# Shaping a minibinder against a NodB homology domain

Our target was a NodB homology domain-containing protein from Actinomycetes. Its binding site combined an exposed strand, Ala to Pro near the end of the chain, with nearby loops bearing aromatic, aliphatic and charged side chains. All structures and effects on binding described here were computed, and none was tested at the bench.

The target sequence was: MTRNPITVVIGIDMETDVGSFTPYYEGLVNGTPRLLDLFDELGIETTFLFTGEAAAAHPEVAKECLTRGHEVGCHSYQHETVGDPLFDLPGTKPILPHEVFPRIELNTELVEKATGVRPVSFRCPRLWGSTAVVQSLAKLGYTADLTYPMYFYREQFEPYFVDLNDWTKPGDSTLLQIPNFADMTMESNDPGLERDRDQWPLFRTIGGQYMLERSLAFDEFCRDKGIDTFLCYYIHPWEFWPVEESYNFGEATVIPDEFITKNCGDVALDEFRVLLRGLLDAGAEFKMSKDLPELVRERQAVRA

The 66-residue starting binder was: MDDDEVELKLKGARVIVNRKSEGGKEFLEAIKEVEEKIKEYGNDDAVKEVVDDIAQYFLRNVFPKR

In silico complex, binder last:
């Protein structure tokens, strides 16, 4: 029986600059055309996931992503943590459980207003999801969620139709959870969180060839488990535009860590090209996330 | 570094805040309250993740608009 090709889903989180530490959209406005040109060069399809604020501020960018042949989805209203509250937060609570649905609904409406196309793909800020989030997504007609941080849960290694009562487990819903892959072959030096297994931002901090090697190691891990390989990446447009070493707002100055800003701009674009070319050379097929639920259902039907 | 400045190390950044400014006082108090509550939980990385979320909110929505 011939193994299915590696499937790649690229999710680009369309937000403010520098890990959302700023209110600026230089990356959204100037980095996005560079990504679109690269995707045209390589003939690949991707998914751009907009915050409601980004879509409202720059509807022309969202429209251009669609015009250039890509999916446009959602990434919360304002990059707030829509998933489960980790703790009771005094003063400036991120979001209450009953606010989850209205905030995702507003995100959906703003993206649809910007593009004329109702979004069906979502990713939570910081990759922190919840059962309440997937219940809201299902109610709003979403078919794909690109939230699951594999580095943290380490239980789901392929896309799964989510259990609406436990978003981290397979169930019988129509909402597909697409895990963001992590390095399952390394011993973590961070036993509490294991974030060092995560993919981001290795393609530019170490390099595209290194990230390709980690991606193909994950393919081998999947082969050993007898499952198909899905590589879901997360990146941002600001990584492909020059960023400052610090940003002064008068009352505060932010100095992002070197790993966040390292090689943003031309180098990141060159390294990303190396990664994508290498995946294509390995026979990978690039899909928009909205196309994965049917693909997964078809593959599950063959195996049954 | 100014005597009125306080430096905070967040998960992905350093933030230097004017502790005498109105926005700086609000930010530092919010961070202090969260840190005290989360330390009872005993997971320093989780504390940093929550503090980063609050800091991103202030950096995007509070400080620039003053």
């Amino acid at each position: 029986m011939t193994r299915n090709p590696i499937t790649v889903v690229i999710g680009i989180d369309m937000e403010t600059d520098v890990g959302s530490f700023t209110p600026y959209y230089e990356g959204l406005v100037n980095g996005t055309p560079r990504l679109l040109d690269l995707f045209d060069e390589l003939g690949i399809e991707t998914t751009f996931l907009f915050t409601g604020e980004a879509a409202a501020a720059h509807p022309e960018v969202a429209k251009e992503c669609l015009t250039r042949g890509h999916e446009v989805g959602c990434h919360s209203y304002q990059h707030e943590t829509v998933g489960d509250p980790l703790f009771d937060l005094p003063g400036t609570k991120p979001i209450l459980p009953h606010e989850v649905f209205p905030r995702i609904e507003l995100n959906t409406e703003l993206v649809e207003k910007a593009t004329g196309v109702r979004p069906v793909s979502f990713r939570c800020p910081r990759l922190w999801g919840s059962t309440a989030v997937v219940q809201s997504l299902a109610k709003l007609g979403y078919t794909a969620d690109l939230t699951y941080p594999m580095y943290f849960y380490r239980e789901q290694f392929e896309p799964y139709f989510v259990d609406l009562n436990d978003w981290t487990k397979p169930g019988d819903s129509t909402l597909l959870q697409i895990p963001n892959f992590a390095d399952m072959t390394m011993e973590s030096n961070d036993p509490g969180l294991e974030r060092d297994r995560d993919q981001w931002p290795l393609f530019r901090t170490i390099g595209g060839q290194y990230m390709l090697e980690r991606s193909l190691a994950f393919d081998e891990f999947c082969r050993d488990k007898g499952i198909d390989t899905f590589l879901c990446y997360y990146i941002h447009p600001w990584e492909f535009w020059p960023v400052e070493e610090s940003y002064n707002f008068g009352e505060a100055t932010v100095i992002p860590d070197e790993f966040i800003t390292k090689n943003c701009g031309d180098v990141a674009l060159d390294e990303f090209r190396v990664l994508l070319r290498g995946l294509l050379d390995a026979g990978a097929e690039f899909k928009m996330s909205k196309d994965l639920p049917e693909l997964v259902r078809e593959r599950q039907a063959v195996r049954a | 570094m100014d005597d009125d400045e306080v430096e905070l190390k967040l998960k992905g950044a350093r933030v230097i805040v004017n502790r005498k400014s109105e926005g700086g006082k609000e930010f530092l108090e919010a961070i202090k309250e969260v840190e005290e509550k989360i330390k009872e939980y005993g997971n320093d990385d989780a504390v940093k993740e929550v503090v980063d979320d609050i800091a991103q909110y202030f950096l995007r929505n509070v400080f620039p608009k003053r």

In the starting model, the binder's second strand paired with the target's backbone between Glu251 and Asp257. Its second helix lay across target residues Phe21, Phe87, Leu89, Arg126 and Phe249, with its first helix alongside. Each mutant was built on, and compared with, the best design so far, which we will call the template.

## 1. Y41F

Binder Tyr41, in a loop, rested against the target's Phe87. Grafting Y41F onto the template left its predicted grip essentially unchanged. The new ring met target Pro90 instead, and binder Ala46 reached Leu89. The hydroxyl seemed dispensable on this nonpolar patch, and we kept the template.

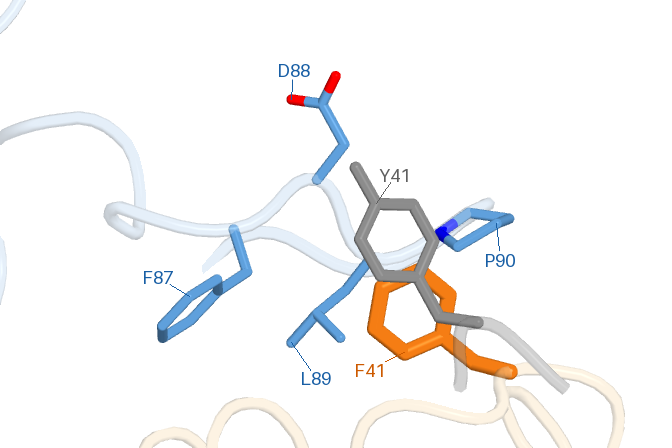
Y41F beside target Phe87, Leu89 and Pro90, with the old side chain gray, the new one orange and target residues blue. Only one of the repeated predictions is pictured each time, with dashes for its possible hydrogen bonds; a bond that most other predictions lack is treated as absent in the text.

## 2. A13L

Binder Ala13, on the second strand, touched the target's Phe21. The A13L mutant was predicted to lose affinity. Leucine still met Phe21, but the binder shifted, breaking the salt bridge from its Lys9 to target Asp257 and the hydrogen bond from its Ser21 to Glu251. There was probably too little room for the larger side chain.

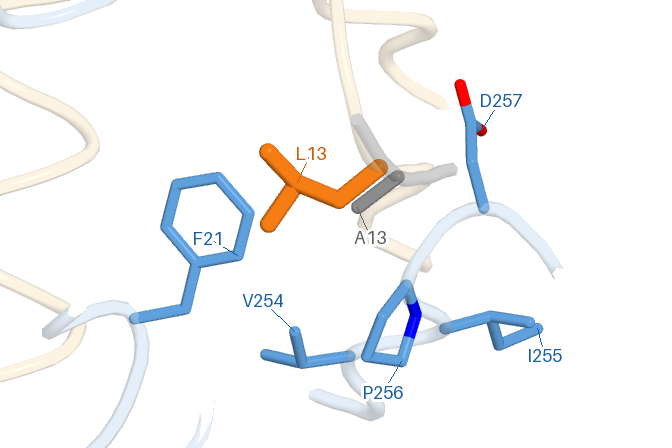
A13L with target Phe21 and Val254 to Asp257.

## 3. R66M

The binder's terminal Arg66 lay against the target's Glu251 and formed a salt bridge with it. With R66M, modeled binding was about the same. Methionine only grazed Glu251, and binder Asn18 lost its backbone hydrogen bond there, while binder Val17 gained contact with Ala252. A salt bridge at a chain end may have been worth little. The template stayed.

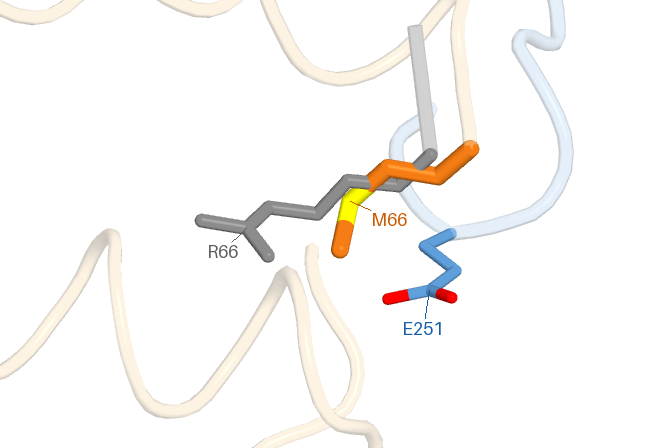
R66M next to target Glu251.

## 4. G12F

Binder Gly12, in the loop before the second strand, made a backbone hydrogen bond to target Asp257. Introduced here, G12F was a setback for predicted binding. The bond survived, and the ring reached target Phe21, Phe87, Leu89, Phe259 and Ile260. But the binder moved, separating its Ser21 from Glu251, its Val50 from Leu89 and its Asp53 from Thr81. Those losses apparently outweighed the new hydrophobic contacts.

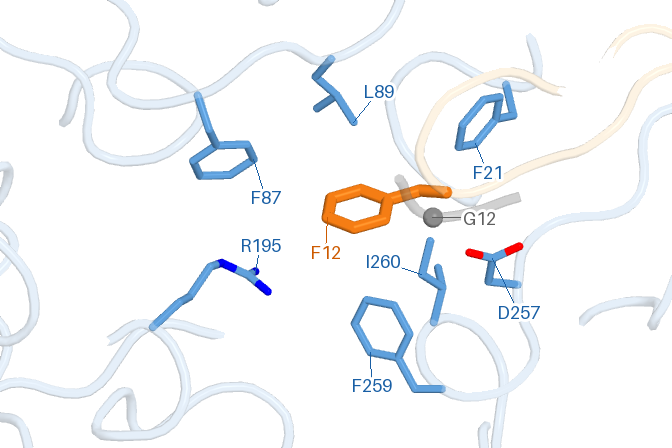
G12F among target Phe21, Phe87, Leu89, Asp257, Phe259 and Ile260.

## 5. G12Y

The next mutation put tyrosine in place of the same glycine, the backbone partner of target Asp257. Once the binder acquired G12Y, the complex was expected to be less stable. Tyrosine found much the same hydrophobic surface, but the binder again shifted and lost the same contacts. Together, these mutants suggested that an aromatic ring could not fit without displacing the binder.

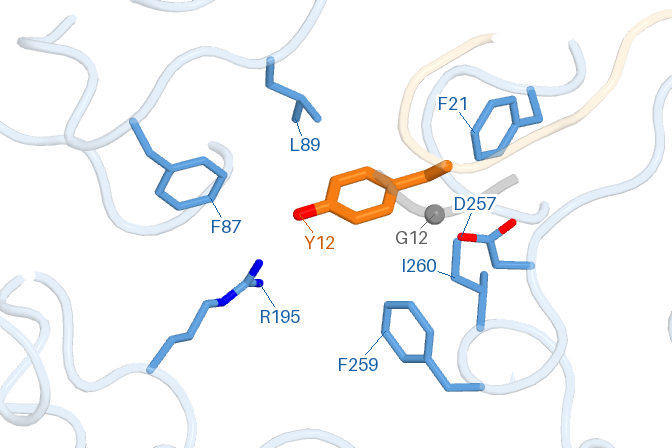
G12Y among target Phe21, Leu89, Asp257, Phe259 and Ile260.

## 6. Q56E

Binder Gln56, on the second helix, hydrogen-bonded to the backbone of target Gly19 and touched Ser20 and Phe21. The computed outcome of Q56E was better engagement of the target. Glutamate kept the Phe21 contact and formed a salt bridge with target Arg126. Meanwhile, binder Arg60 traded its salt bridge with target Glu53 for a hydrogen bond to the Ser20 backbone. Adding a complementary charge with almost no change in size probably explained the gain. This mutant became the template.

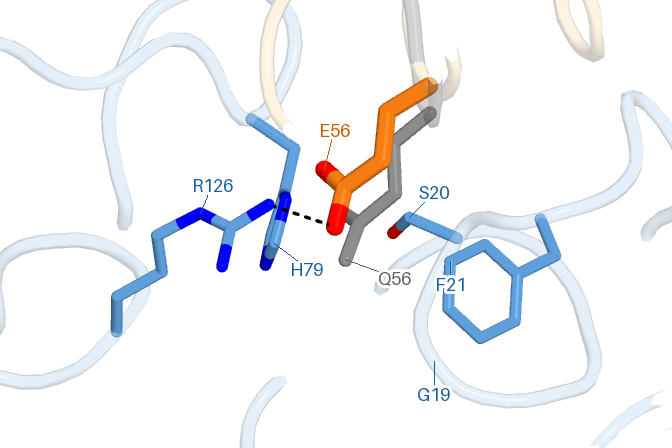
Q56E with target Gly19, Ser20, Phe21 and Arg126.

## 7. R60M

Binder Arg60, one helical turn further on, now leaned on target Ser20 and hydrogen-bonded to the backbones of Ser20 and Gln78. Adding R60M left the predicted grip much as it was. Methionine nestled against target Thr16, Ser20 and Gln78, and binder Asn61 picked up a hydrogen bond to Gln78. A flexible nonpolar chain could apparently stand in for arginine, but we did not carry it forward.

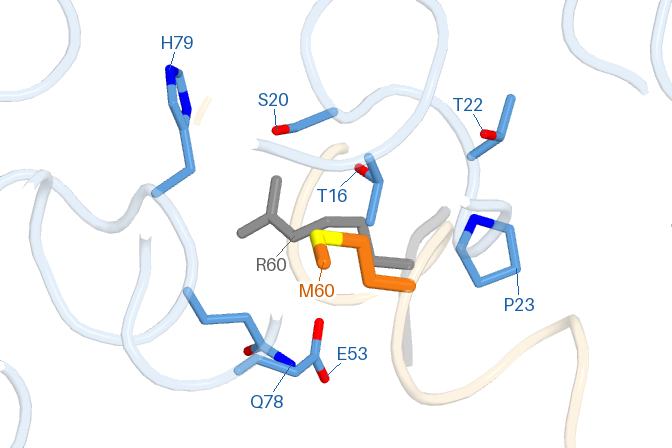
R60M near target Thr16, Ser20 and Gln78.

## 8. R60Y

Here tyrosine replaced the same arginine, with its bonds to the target's Ser20 and Gln78 backbones. The R60Y mutant was expected to lose affinity. Tyrosine touched Ser20 and hydrogen-bonded to target Glu53, but binder Asp53 lost its bond to Thr81. Since methionine had been tolerated, the likely problem was the rigid ring rather than the missing charge.

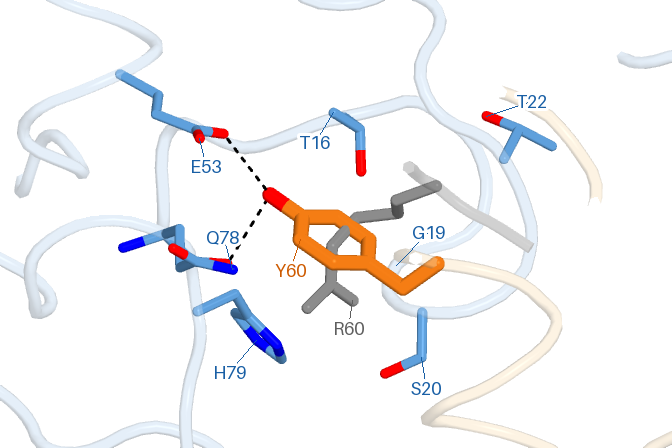
R60Y near target Ser20, Glu53 and Gln78.

## 9. S21Y

Binder Ser21, in the loop between the second strand and first helix, sat against target Glu251 and hydrogen-bonded to it. With S21Y, modeled binding suffered badly. Tyrosine touched Gly250 and Glu251 without that bond, while binder Asn18 no longer nestled against Glu251 and binder Val50 left Leu89. The ring may have crowded a closely fitted loop.

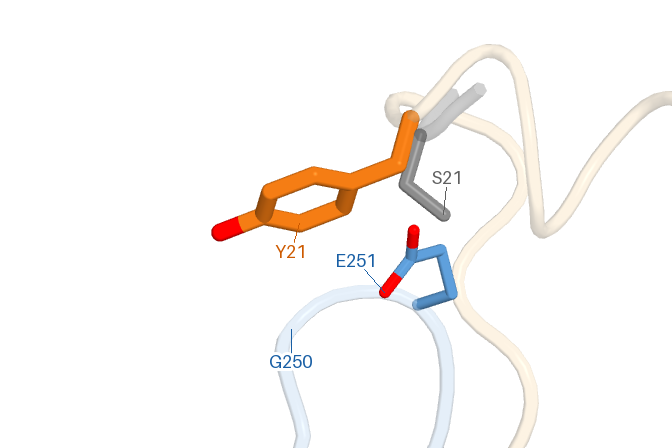
S21Y by target Gly250 and Glu251, with the old binder laid onto the new pose.

## 10. L59D

Binder Leu59, on the second helix, sat among target Phe21, Phe249 and Val254. L59D proved a severe setback for predicted binding. The mutant could not be placed reliably on the target, so its contacts were unknown. Most likely, aspartate both removed hydrophobic packing and brought a charge into a site with nothing to compensate for it.

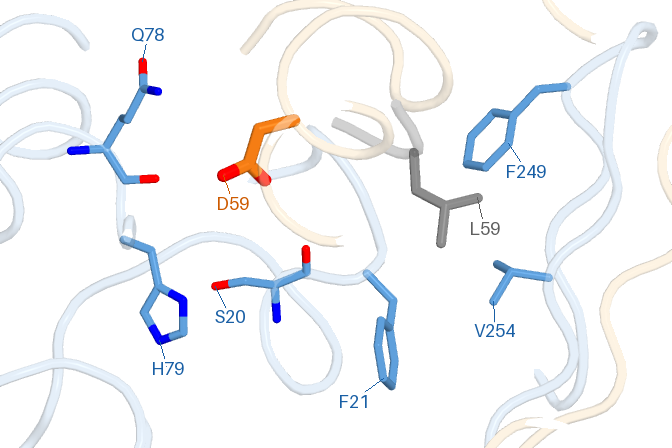
L59D among target Phe21, Phe249 and Val254, with the mutant laid onto the earlier design's pose.

## 11. S21R

We then returned to binder Ser21, the hydrogen-bonding partner of target Glu251. With S21R in place, the complex was predicted to be less stable. Arginine touched Gly250 and formed a salt bridge with Glu251, yet Asn18 again lost its packing there. The penalty was smaller than with tyrosine, perhaps thanks to flexibility or charge, but both results suggested a preference for a small residue.

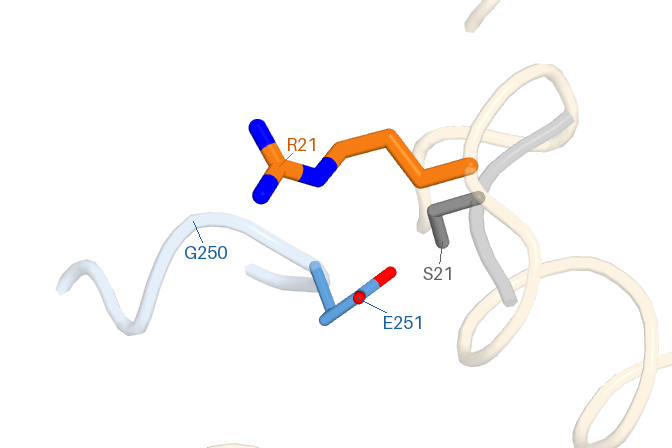
S21R by target Gly250 and Glu251.

## 12. I16S

Binder Ile16, on the second strand, paired through its backbone with target Thr253, and its side chain touched Ile255. The computed outcome of I16S was a loss of engagement. Serine kept the backbone bond but not the Ile255 contact. A branched hydrophobic residue probably helped both by covering Ile255 and by favoring the strand conformation.

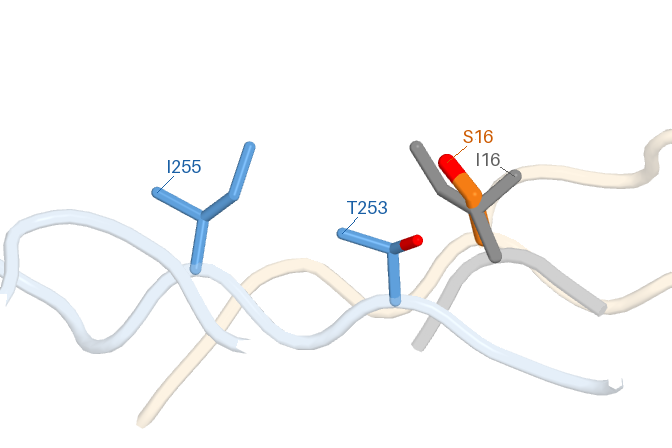
I16S opposite target Thr253 and Ile255.

## 13. G24A

Binder Gly24, early in the first helix, only skimmed target Glu251. Grafting G24A onto the template greatly loosened its predicted grip. Alanine likewise had little contact with Glu251, while binder Asn18 lost its backbone bond and packing there. R66M had lost those too without penalty, so the contacts did not explain such a large drop. The added methyl may have strained the binder's own fold.

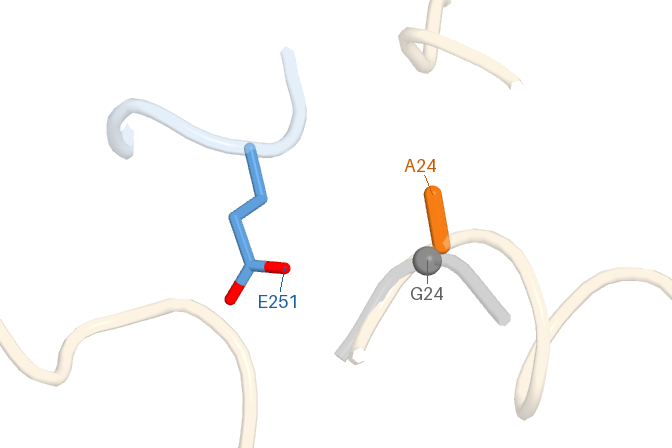
G24A near target Glu251.

## 14. I38Y

Binder Ile38, later in the first helix, had no consistent contact with the target. The I38Y mutant was predicted to gain affinity. Tyrosine hydrogen-bonded to the backbone of target Pro90 and to Thr92, although binder Ser21 lost its bond to Glu251. The longer side chain probably bridged a gap, bringing a hydroxyl to the loop's polar groups. We kept this mutation.

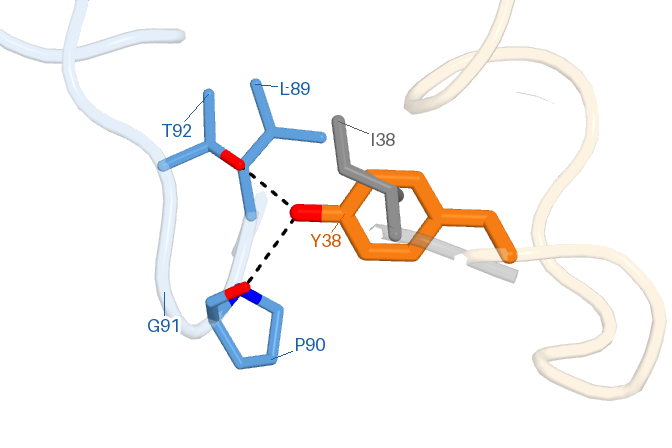
I38Y beside target Leu89, Pro90, Gly91 and Thr92.

## What the target wanted

The best design carried Q56E and I38Y. It was predicted to bind far better than the starting binder, with a confidently modeled interface.

Its sequence was: MDDDEVELKLKGARVIVNRKSEGGKEFLEAIKEVEEKYKEYGNDDAVKEVVDDIAEYFLRNVFPKR

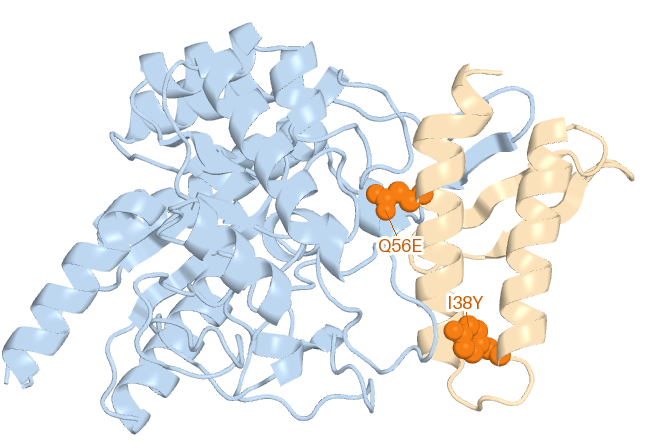
The final complex, with the target pale blue, the binder pale orange and the side chains that differ from the start as orange spheres.

The predictions favored a binder strand paired with the target's Glu251 to Asp257 stretch, with hydrophobic Ile16 covering target Ile255. On the second helix, they favored nonpolar Leu59 against target Phe21, Phe249 and Val254, and acidic Glu56 joining Asp53 at target Arg126. From the first helix, they rewarded Tyr38 for its polar reach to target Pro90 and Thr92.

Other binder positions were more forgiving: 41 accepted either tyrosine or phenylalanine, while 60 and 66 accepted arginine or methionine. The predictions argued against an acid at 59, a small polar residue at 16, a rigid ring at 60, and extra bulk at Gly12, Ala13, Ser21 or Gly24. New contacts appeared to pay only when the rest of the binder could stay seated.